# A helical minibinder against PaREP6

## The site

A surface that mixes hydrocarbon with charge poses a double problem: a binder must cover the nonpolar side chains while leaving the charged ones either paired or in water. PaREP6, from Pyrobaculum, presented such a surface, with leucine, isoleucine, valine and tyrosine lying among arginines and glutamates on its helices.

Target sequence: MAEETKLIRRRAFQYVEIEEILAREAEAREMRRREANWDFINSLPPRLRAALVYYIETGDLYVASRIAGMKMEEFNELRIRANIPHVN

Starting binder: PSREEIIKMLTLRYIAKVFGVSVLEDLLAEYEDVDPGLAAVYRELIREHKEQAREIARQLAAA

Backbone model:
């Protein structure tokens, strides 16, 4: 009984830590969505627009650069031009 | 790192891979008819993400 209660509290604590990290990631995602220059993004060729949308949603610079067909350094410059903050 | 920290890290990475798949699938649906070459890129990335998620699940089972 005391041991099972202790385990349940330990699992609840771990869940709260993960939930807090996910909440910060969701806040970062919302910031990227809000700060982004959508007029610029929507003017781009479909491949580049899609890569920036992927980055806005996930924050994954590497995968986004693969979508764009660019080196990460080149894609990072495109991200800056689109006014997308690099928050995580 | 502790066993707890490893499990937390793997859990978060698993969630990120699954979320990444959902985003890629939405983009694939949007571009599938417009640009077949781009659709191929999305399909390959989806396959990779799913393989990575399965590997993470195996590591979680072993932790």
């Amino acid at each position: 009984m005391a041991e099972e209660t202790k385990l349940i509290r330990r699992r609840a604590f771990q869940y709260v830590e993960i939930e807090e990290i996910l909440a910060r990631e969701a806040e970062a995602r919302e910031m990227r969505r809000r700060e982004a220059n959508w007029d610029f993004i929507n003017s781009l060729p479909p491949r580049l627009r899609a890569a920036l949308v992927y980055y806005i949603e996930t924050g994954d610079l590497y995968v986004a650069s693969r979508i764009a067909g660019m080196k990460m350094e080149e894609f990072n410059e495109l991200r800056i031009r689109a006014n997308i903050p690099h928050v995580n | 790192p502790s066993r707890e920290e490893i499990i937390k890290m793997l859990t978060l990475r698993y969630i990120a891979k699954v979320f990444g798949v959902s985003v890629l699938e939405d983009l694939l649906a949007e571009y599938e008819d417009v640009d077949p070459g781009l659709a191929a890129v999305y399909r390959e990335l989806i396959r990779e993400h799913k393989e990575q998620a399965r590997e993470i699940a195996r590591q979680l089972a072993a932790a």

All structures and outcomes were computed, not measured, with each effect judged by comparing predicted interfaces.

The binder's first helix ran from target Gln14 past Leu22 to Tyr54 and Arg49, while its second covered target Val63 and Ile67. Each mutant was made from the working design, the best-ranked binder up to that point, and every change refers to a binder residue.

## Polar edges and aromatic contacts

The first mutant, p.Glu4Tyr, replaced a glutamate that lay against target Gln14. Its rank was essentially unchanged, and the starting design was retained. The tyrosine kept that contact and hydrogen-bonded to target Glu17, but binder Leu12 left target Leu22.

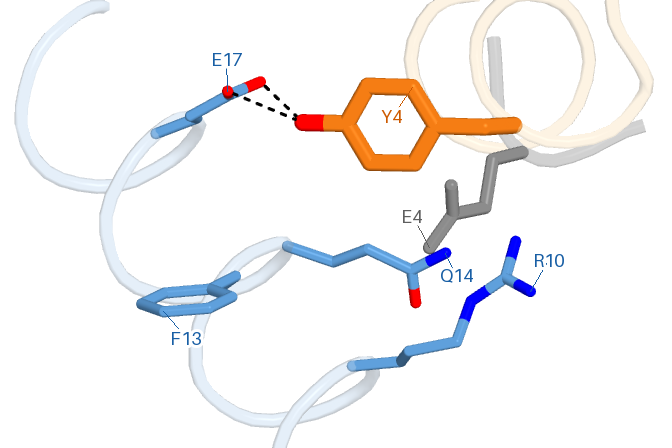
The p.Glu4Tyr change, with the old side chain gray, the new one orange, and target Arg10, Phe13, Gln14 and Glu17 blue. Here and below, any dashes link polar atoms that lie close in one sampled model; a bond that most other predictions lack is treated as absent in the text.

In p.Phe19Tyr + p.His49Phe, the original phenylalanine had touched target Arg29, Glu57 and Thr58, while the second-helix histidine had touched target Val63 and hydrogen-bonded to Tyr54. This mutant ranked higher and became the working design. Binder Tyr19 kept its neighbours and added hydrogen bonds to target Arg29 and Glu57; binder Phe49 retained only Val63. The hydroxyl plausibly suited its charged surroundings, although neither change was tested alone.

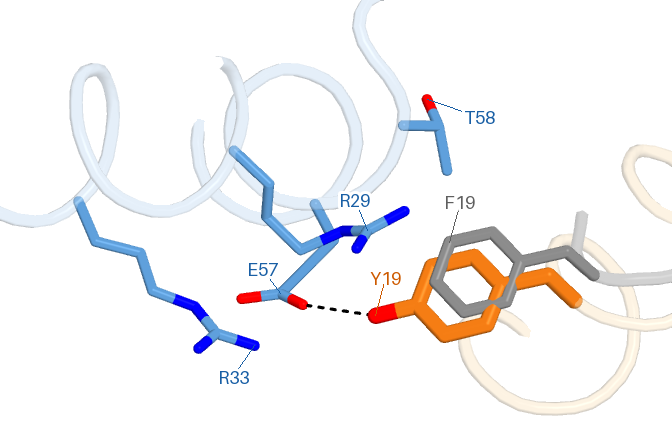
The p.Phe19Tyr change beside target Arg29, Arg33, Glu57 and Thr58.

Next, p.Glu4Arg + p.Glu48Tyr replaced two glutamates that, in the working design, formed salt bridges with target Arg10 and Arg66, respectively. Predicted affinity fell. Neither new residue found a steady partner, the binder shifted, and its Lys8 lost target Glu17 and Ile18. Removing acidic partners at both ends of the site may have loosened the fit.

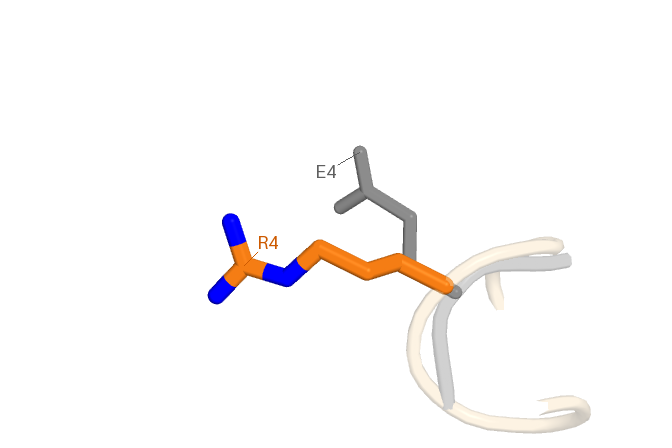
The p.Glu4Arg change, with the old binder laid onto the new pose and no target residue near enough to draw.

The mutant p.Ile15Leu + p.Phe49Tyr altered residues resting on target Leu22 and Val63, respectively. It ranked lower. Both replacements kept the same partners, so the contacts did not explain the loss.

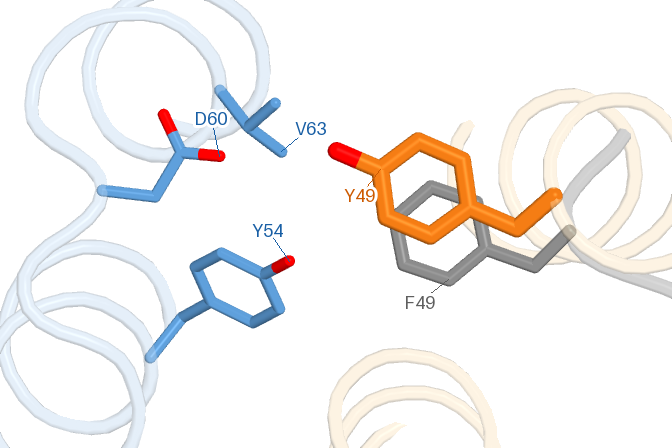
The p.Phe49Tyr change near target Tyr54, Asp60 and Val63.

## Around target Tyr54 and its flanks

Before p.Glu4Ile + p.Leu27Met, the glutamate met target Arg10 and Gln14, and the leucine sat against target Ala50, Val53 and Tyr54. Predicted affinity fell sharply. Isoleucine kept only Gln14, and methionine lost Ala50. The flexible, unbranched methionine may have fitted this nonpolar patch poorly, but its effect was not isolated.

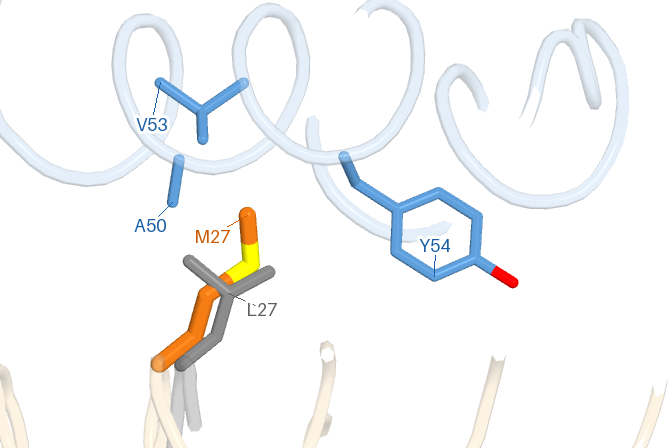
The p.Leu27Met change beside target Ala50, Val53 and Tyr54.

With p.Leu24Trp + p.Phe49Val, the residue on target Tyr54 grew and the one on target Val63 shrank. The pair ranked far lower. Tryptophan reached target Tyr54, Val63 and Ile67, whereas valine made no lasting contact. Bulk on the first helix apparently could not substitute for the ring on the second, or was itself disruptive.

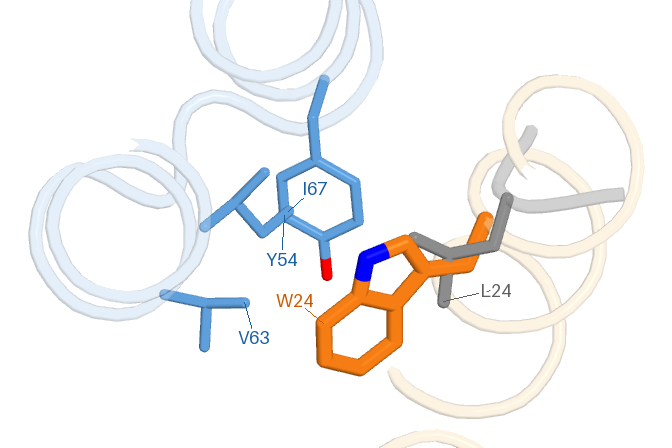
The p.Leu24Trp change with target Tyr54, Val63 and Ile67.

The mutant p.Tyr19His + p.Phe49His replaced the tyrosine bonded to target Arg29 and Glu57 and the phenylalanine on target Val63. A fall in predicted affinity followed. Binder His49 recovered its hydrogen bond to target Tyr54, but binder His19 touched only target Thr58, probably being too short to reach the charged pair.

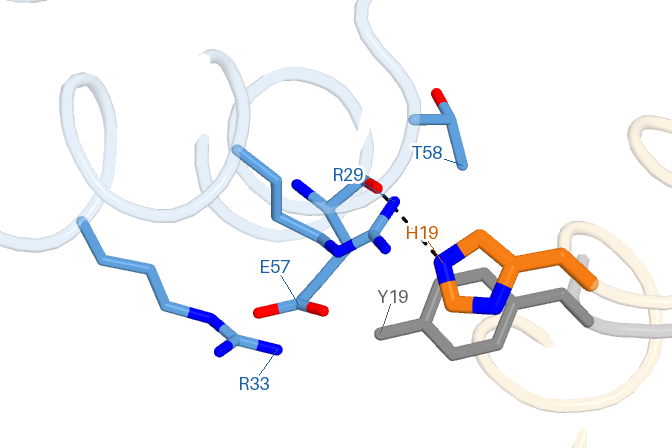
The p.Tyr19His change beside target Arg29, Arg33, Glu57 and Thr58.

Charge was conserved in p.Glu4Asp + p.Lys8Arg, at residues paired with target Arg10 and Glu17; the lysine also touched target Ile18. Predicted affinity held level, and the changes were not kept. Aspartate had no steady contact, while arginine preserved the Glu17 salt bridge, suggesting that the Arg10 bridge was dispensable.

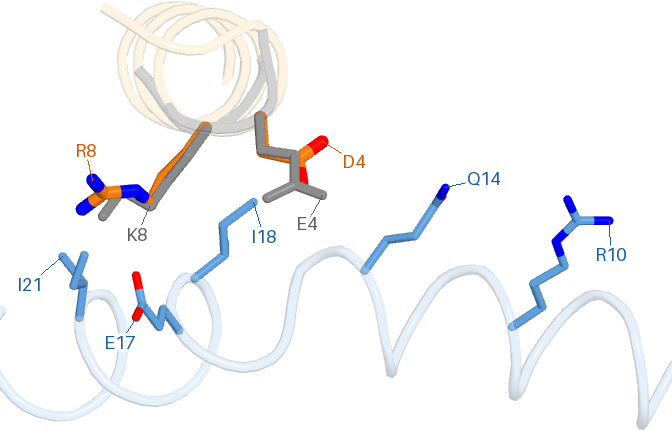
The p.Glu4Asp + p.Lys8Arg changes with target Arg10, Gln14, Glu17, Ile18 and Ile21.

In p.Val23His + p.Tyr31Arg, the valine had contacted target Tyr54 and Glu57, and the tyrosine had covered target Pro46 and Ala50 while hydrogen-bonding to Arg49. The mutant ranked lower. In a shifted pose, histidine met target Tyr54 and Thr58, arginine touched target Val53 and paired with Glu57, and binder Lys8 lost its salt bridge. New ion pairing seemingly did not repay the contacts given up.

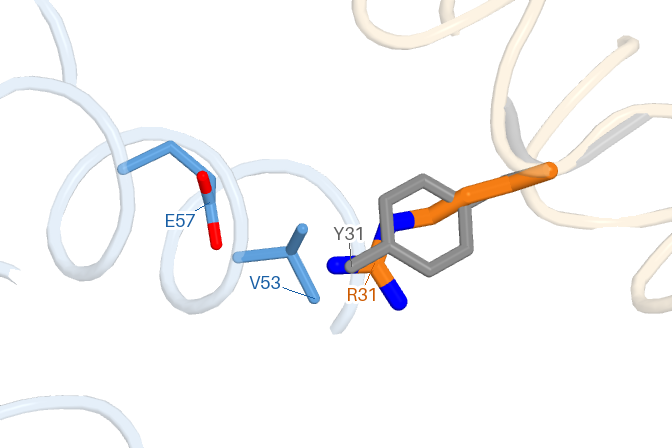
The p.Tyr31Arg change near target Val53 and Glu57, with the old binder laid onto the new pose.

## Nonpolar patches and neighbouring charges

The single change p.Leu45Ala shortened a second-helix residue lying on target Val63 and Ile67. Predicted affinity fell steeply. Alanine only grazed Ile67 and the binder moved, implying that leucine's bulk helped to seat this helix.

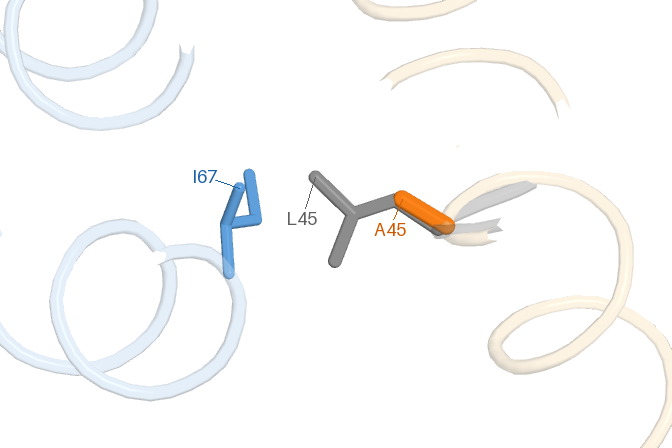
The p.Leu45Ala change near target Ile67, with the old binder laid onto the new pose.

Another single change, p.Glu4Ser, removed the carboxylate paired with target Arg10. The rank scarcely moved, so the working design stood. Serine touched only target Gln14, more direct evidence that this peripheral salt bridge contributed little.

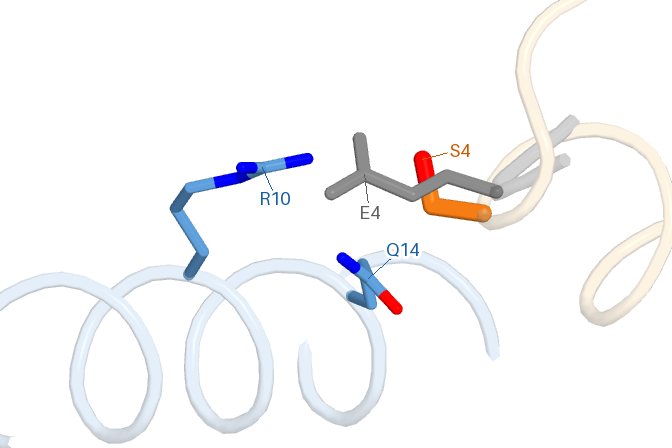
The p.Glu4Ser change beside target Arg10 and Gln14.

The pair p.Tyr19Glu + p.Leu27Met exchanged the ring against target Arg29, Glu57 and Thr58 and the leucine against target Ala50, Val53 and Tyr54. It ranked far lower. The pose shifted, glutamate lost all the ring's partners, and methionine traded Ala50 for Glu57. An acid near target Glu57 may have been repelled, though methionine could share the blame.

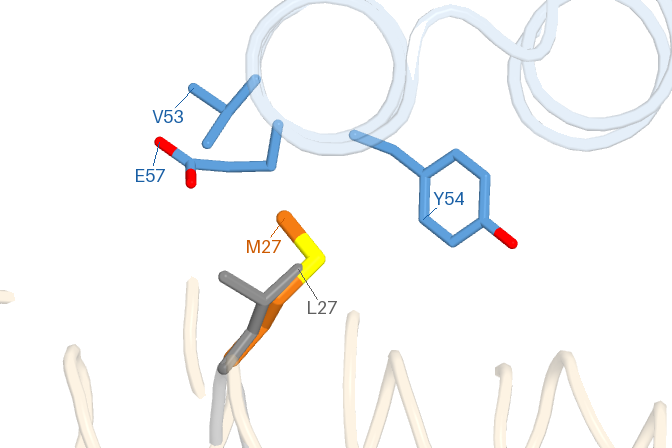
The p.Leu27Met change near target Val53, Tyr54 and Glu57, with the old binder laid onto the new pose.

In p.Leu12Lys + p.Glu48Thr, the leucine had covered target Ile21 and Leu22, and the glutamate had paired with target Arg66. The fall in predicted affinity was large. Lysine kept only Ile21, threonine had no stable partner, and binder Arg3 and Lys8 approached target arginines. Charge on a nonpolar patch, the lost bridge and repulsion were all plausible causes.

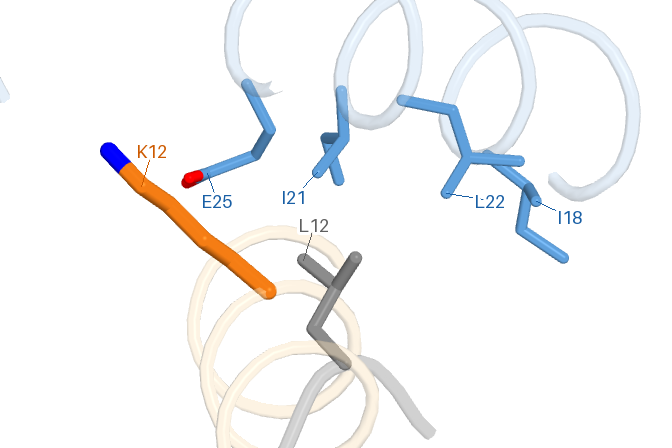
The p.Leu12Lys change among target Ile18, Ile21, Leu22 and Glu25.

The change p.Lys8Tyr replaced the lysine that lay along target Ile18 and paired with Glu17. This mutant ranked far lower. Tyrosine touched both residues and target Ile21 but could form no salt bridge, and binder Leu12 lost target Leu22. Given the earlier tolerance of arginine, positive charge probably mattered here.

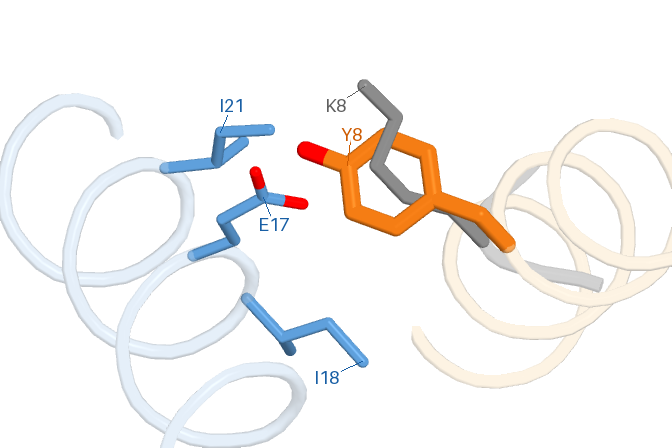
The p.Lys8Tyr change beside target Glu17, Ile18 and Ile21.

With p.Leu27Ile, the branch point moved in the side chain facing target Ala50, Val53 and Tyr54. Predicted affinity stayed about the same, and leucine was retained. Isoleucine met target Tyr54 and Glu57, while binder Tyr19 lost its hydrogen bond to target Arg29. That bond thus appeared nonessential, and losing Ala50 was unlikely by itself to explain the methionine mutants.

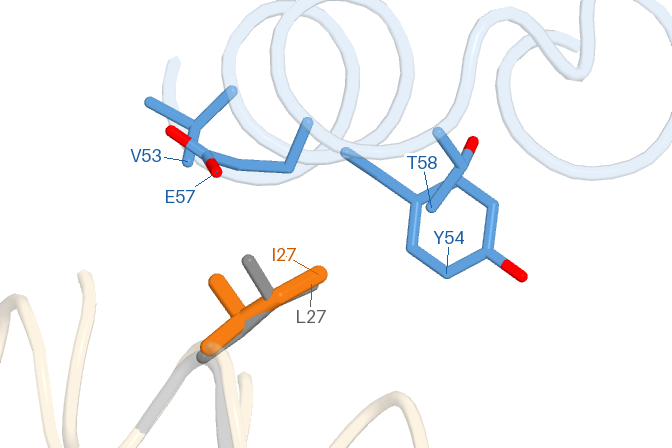
The p.Leu27Ile change near target Val53, Tyr54, Glu57 and Thr58, with the old binder laid onto the new pose.

The mutant p.Ala16Phe + p.Leu38Ile altered a first-helix alanine with no steady target contact and a second-helix leucine on target Arg47. Predicted affinity rose, and both changes entered the working design. Phenylalanine reached target Leu22 and Glu25, while isoleucine stayed on Arg47. The newly covered surface offered a likely explanation, but the two contributions could not be separated.

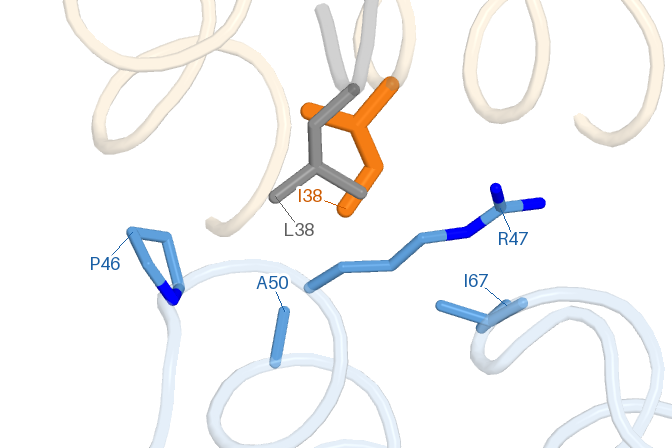
The p.Leu38Ile change with target Pro46, Arg47, Ala50 and Ile67.

On that background, p.Tyr42Leu replaced a second-helix ring resting on target Ile67. It ranked higher and was carried forward. Leucine kept the contact, and binder Val41 now joined it on Ile67. The smaller aliphatic side chain may have let the helix settle closer.

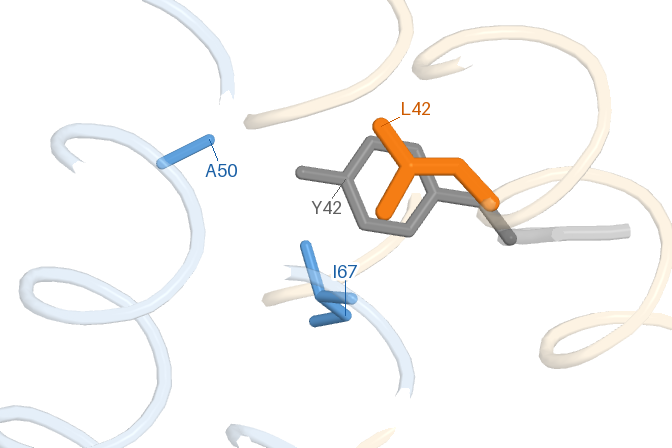
The p.Tyr42Leu change beside target Ala50 and Ile67.

## The interface as a whole

The best design overall was p.Ala16Phe + p.Phe19Tyr + p.Leu38Ile + p.Tyr42Leu + p.His49Phe. It ranked far higher than the start, and its interface was predicted with confidence.

Final binder: PSREEIIKMLTLRYIFKVYGVSVLEDLLAEYEDVDPGIAAVLRELIREFKEQAREIARQLAAA

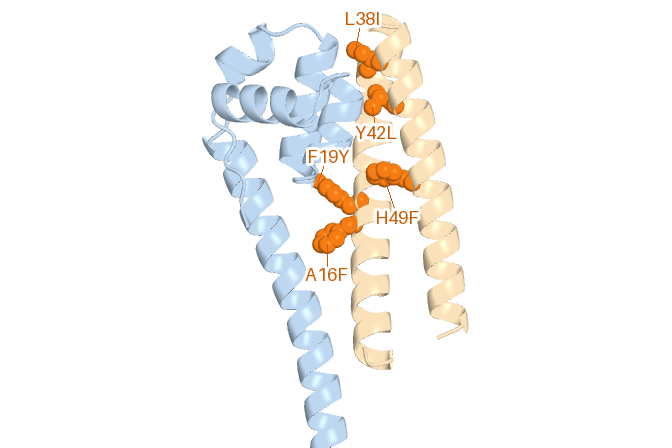
The final complex, with the target pale blue, the binder pale orange, and side chains differing from the start as orange spheres.

The predictions favored nonpolar coverage from both binder helices, bordered by selected polar partners. Single changes gave the firmest evidence: leucine rather than alanine at binder position 45 and leucine rather than tyrosine at 42, both against target Ile67, and a positive residue at 8 facing target Glu17. Paired changes supported, less directly, binder Leu12 and Phe16 over target Leu22, binder Tyr19 beside target Arg29 and Glu57, and binder Phe49 on target Val63. They also pointed to keeping binder Val23, Leu24 and Tyr31, and an acid at 48 opposite target Arg66. Binder position 27 accepted leucine or isoleucine, and position 4 tolerated several polar residues.

The predictions disfavored mutants that shrank binder positions 45 or 49, put charge at 12 or 19, removed it from 8, or carried tryptophan at 24 or methionine at 27. Additional contacts alone did not ensure a higher rank, and every mutant that shifted the binder's pose ranked lower.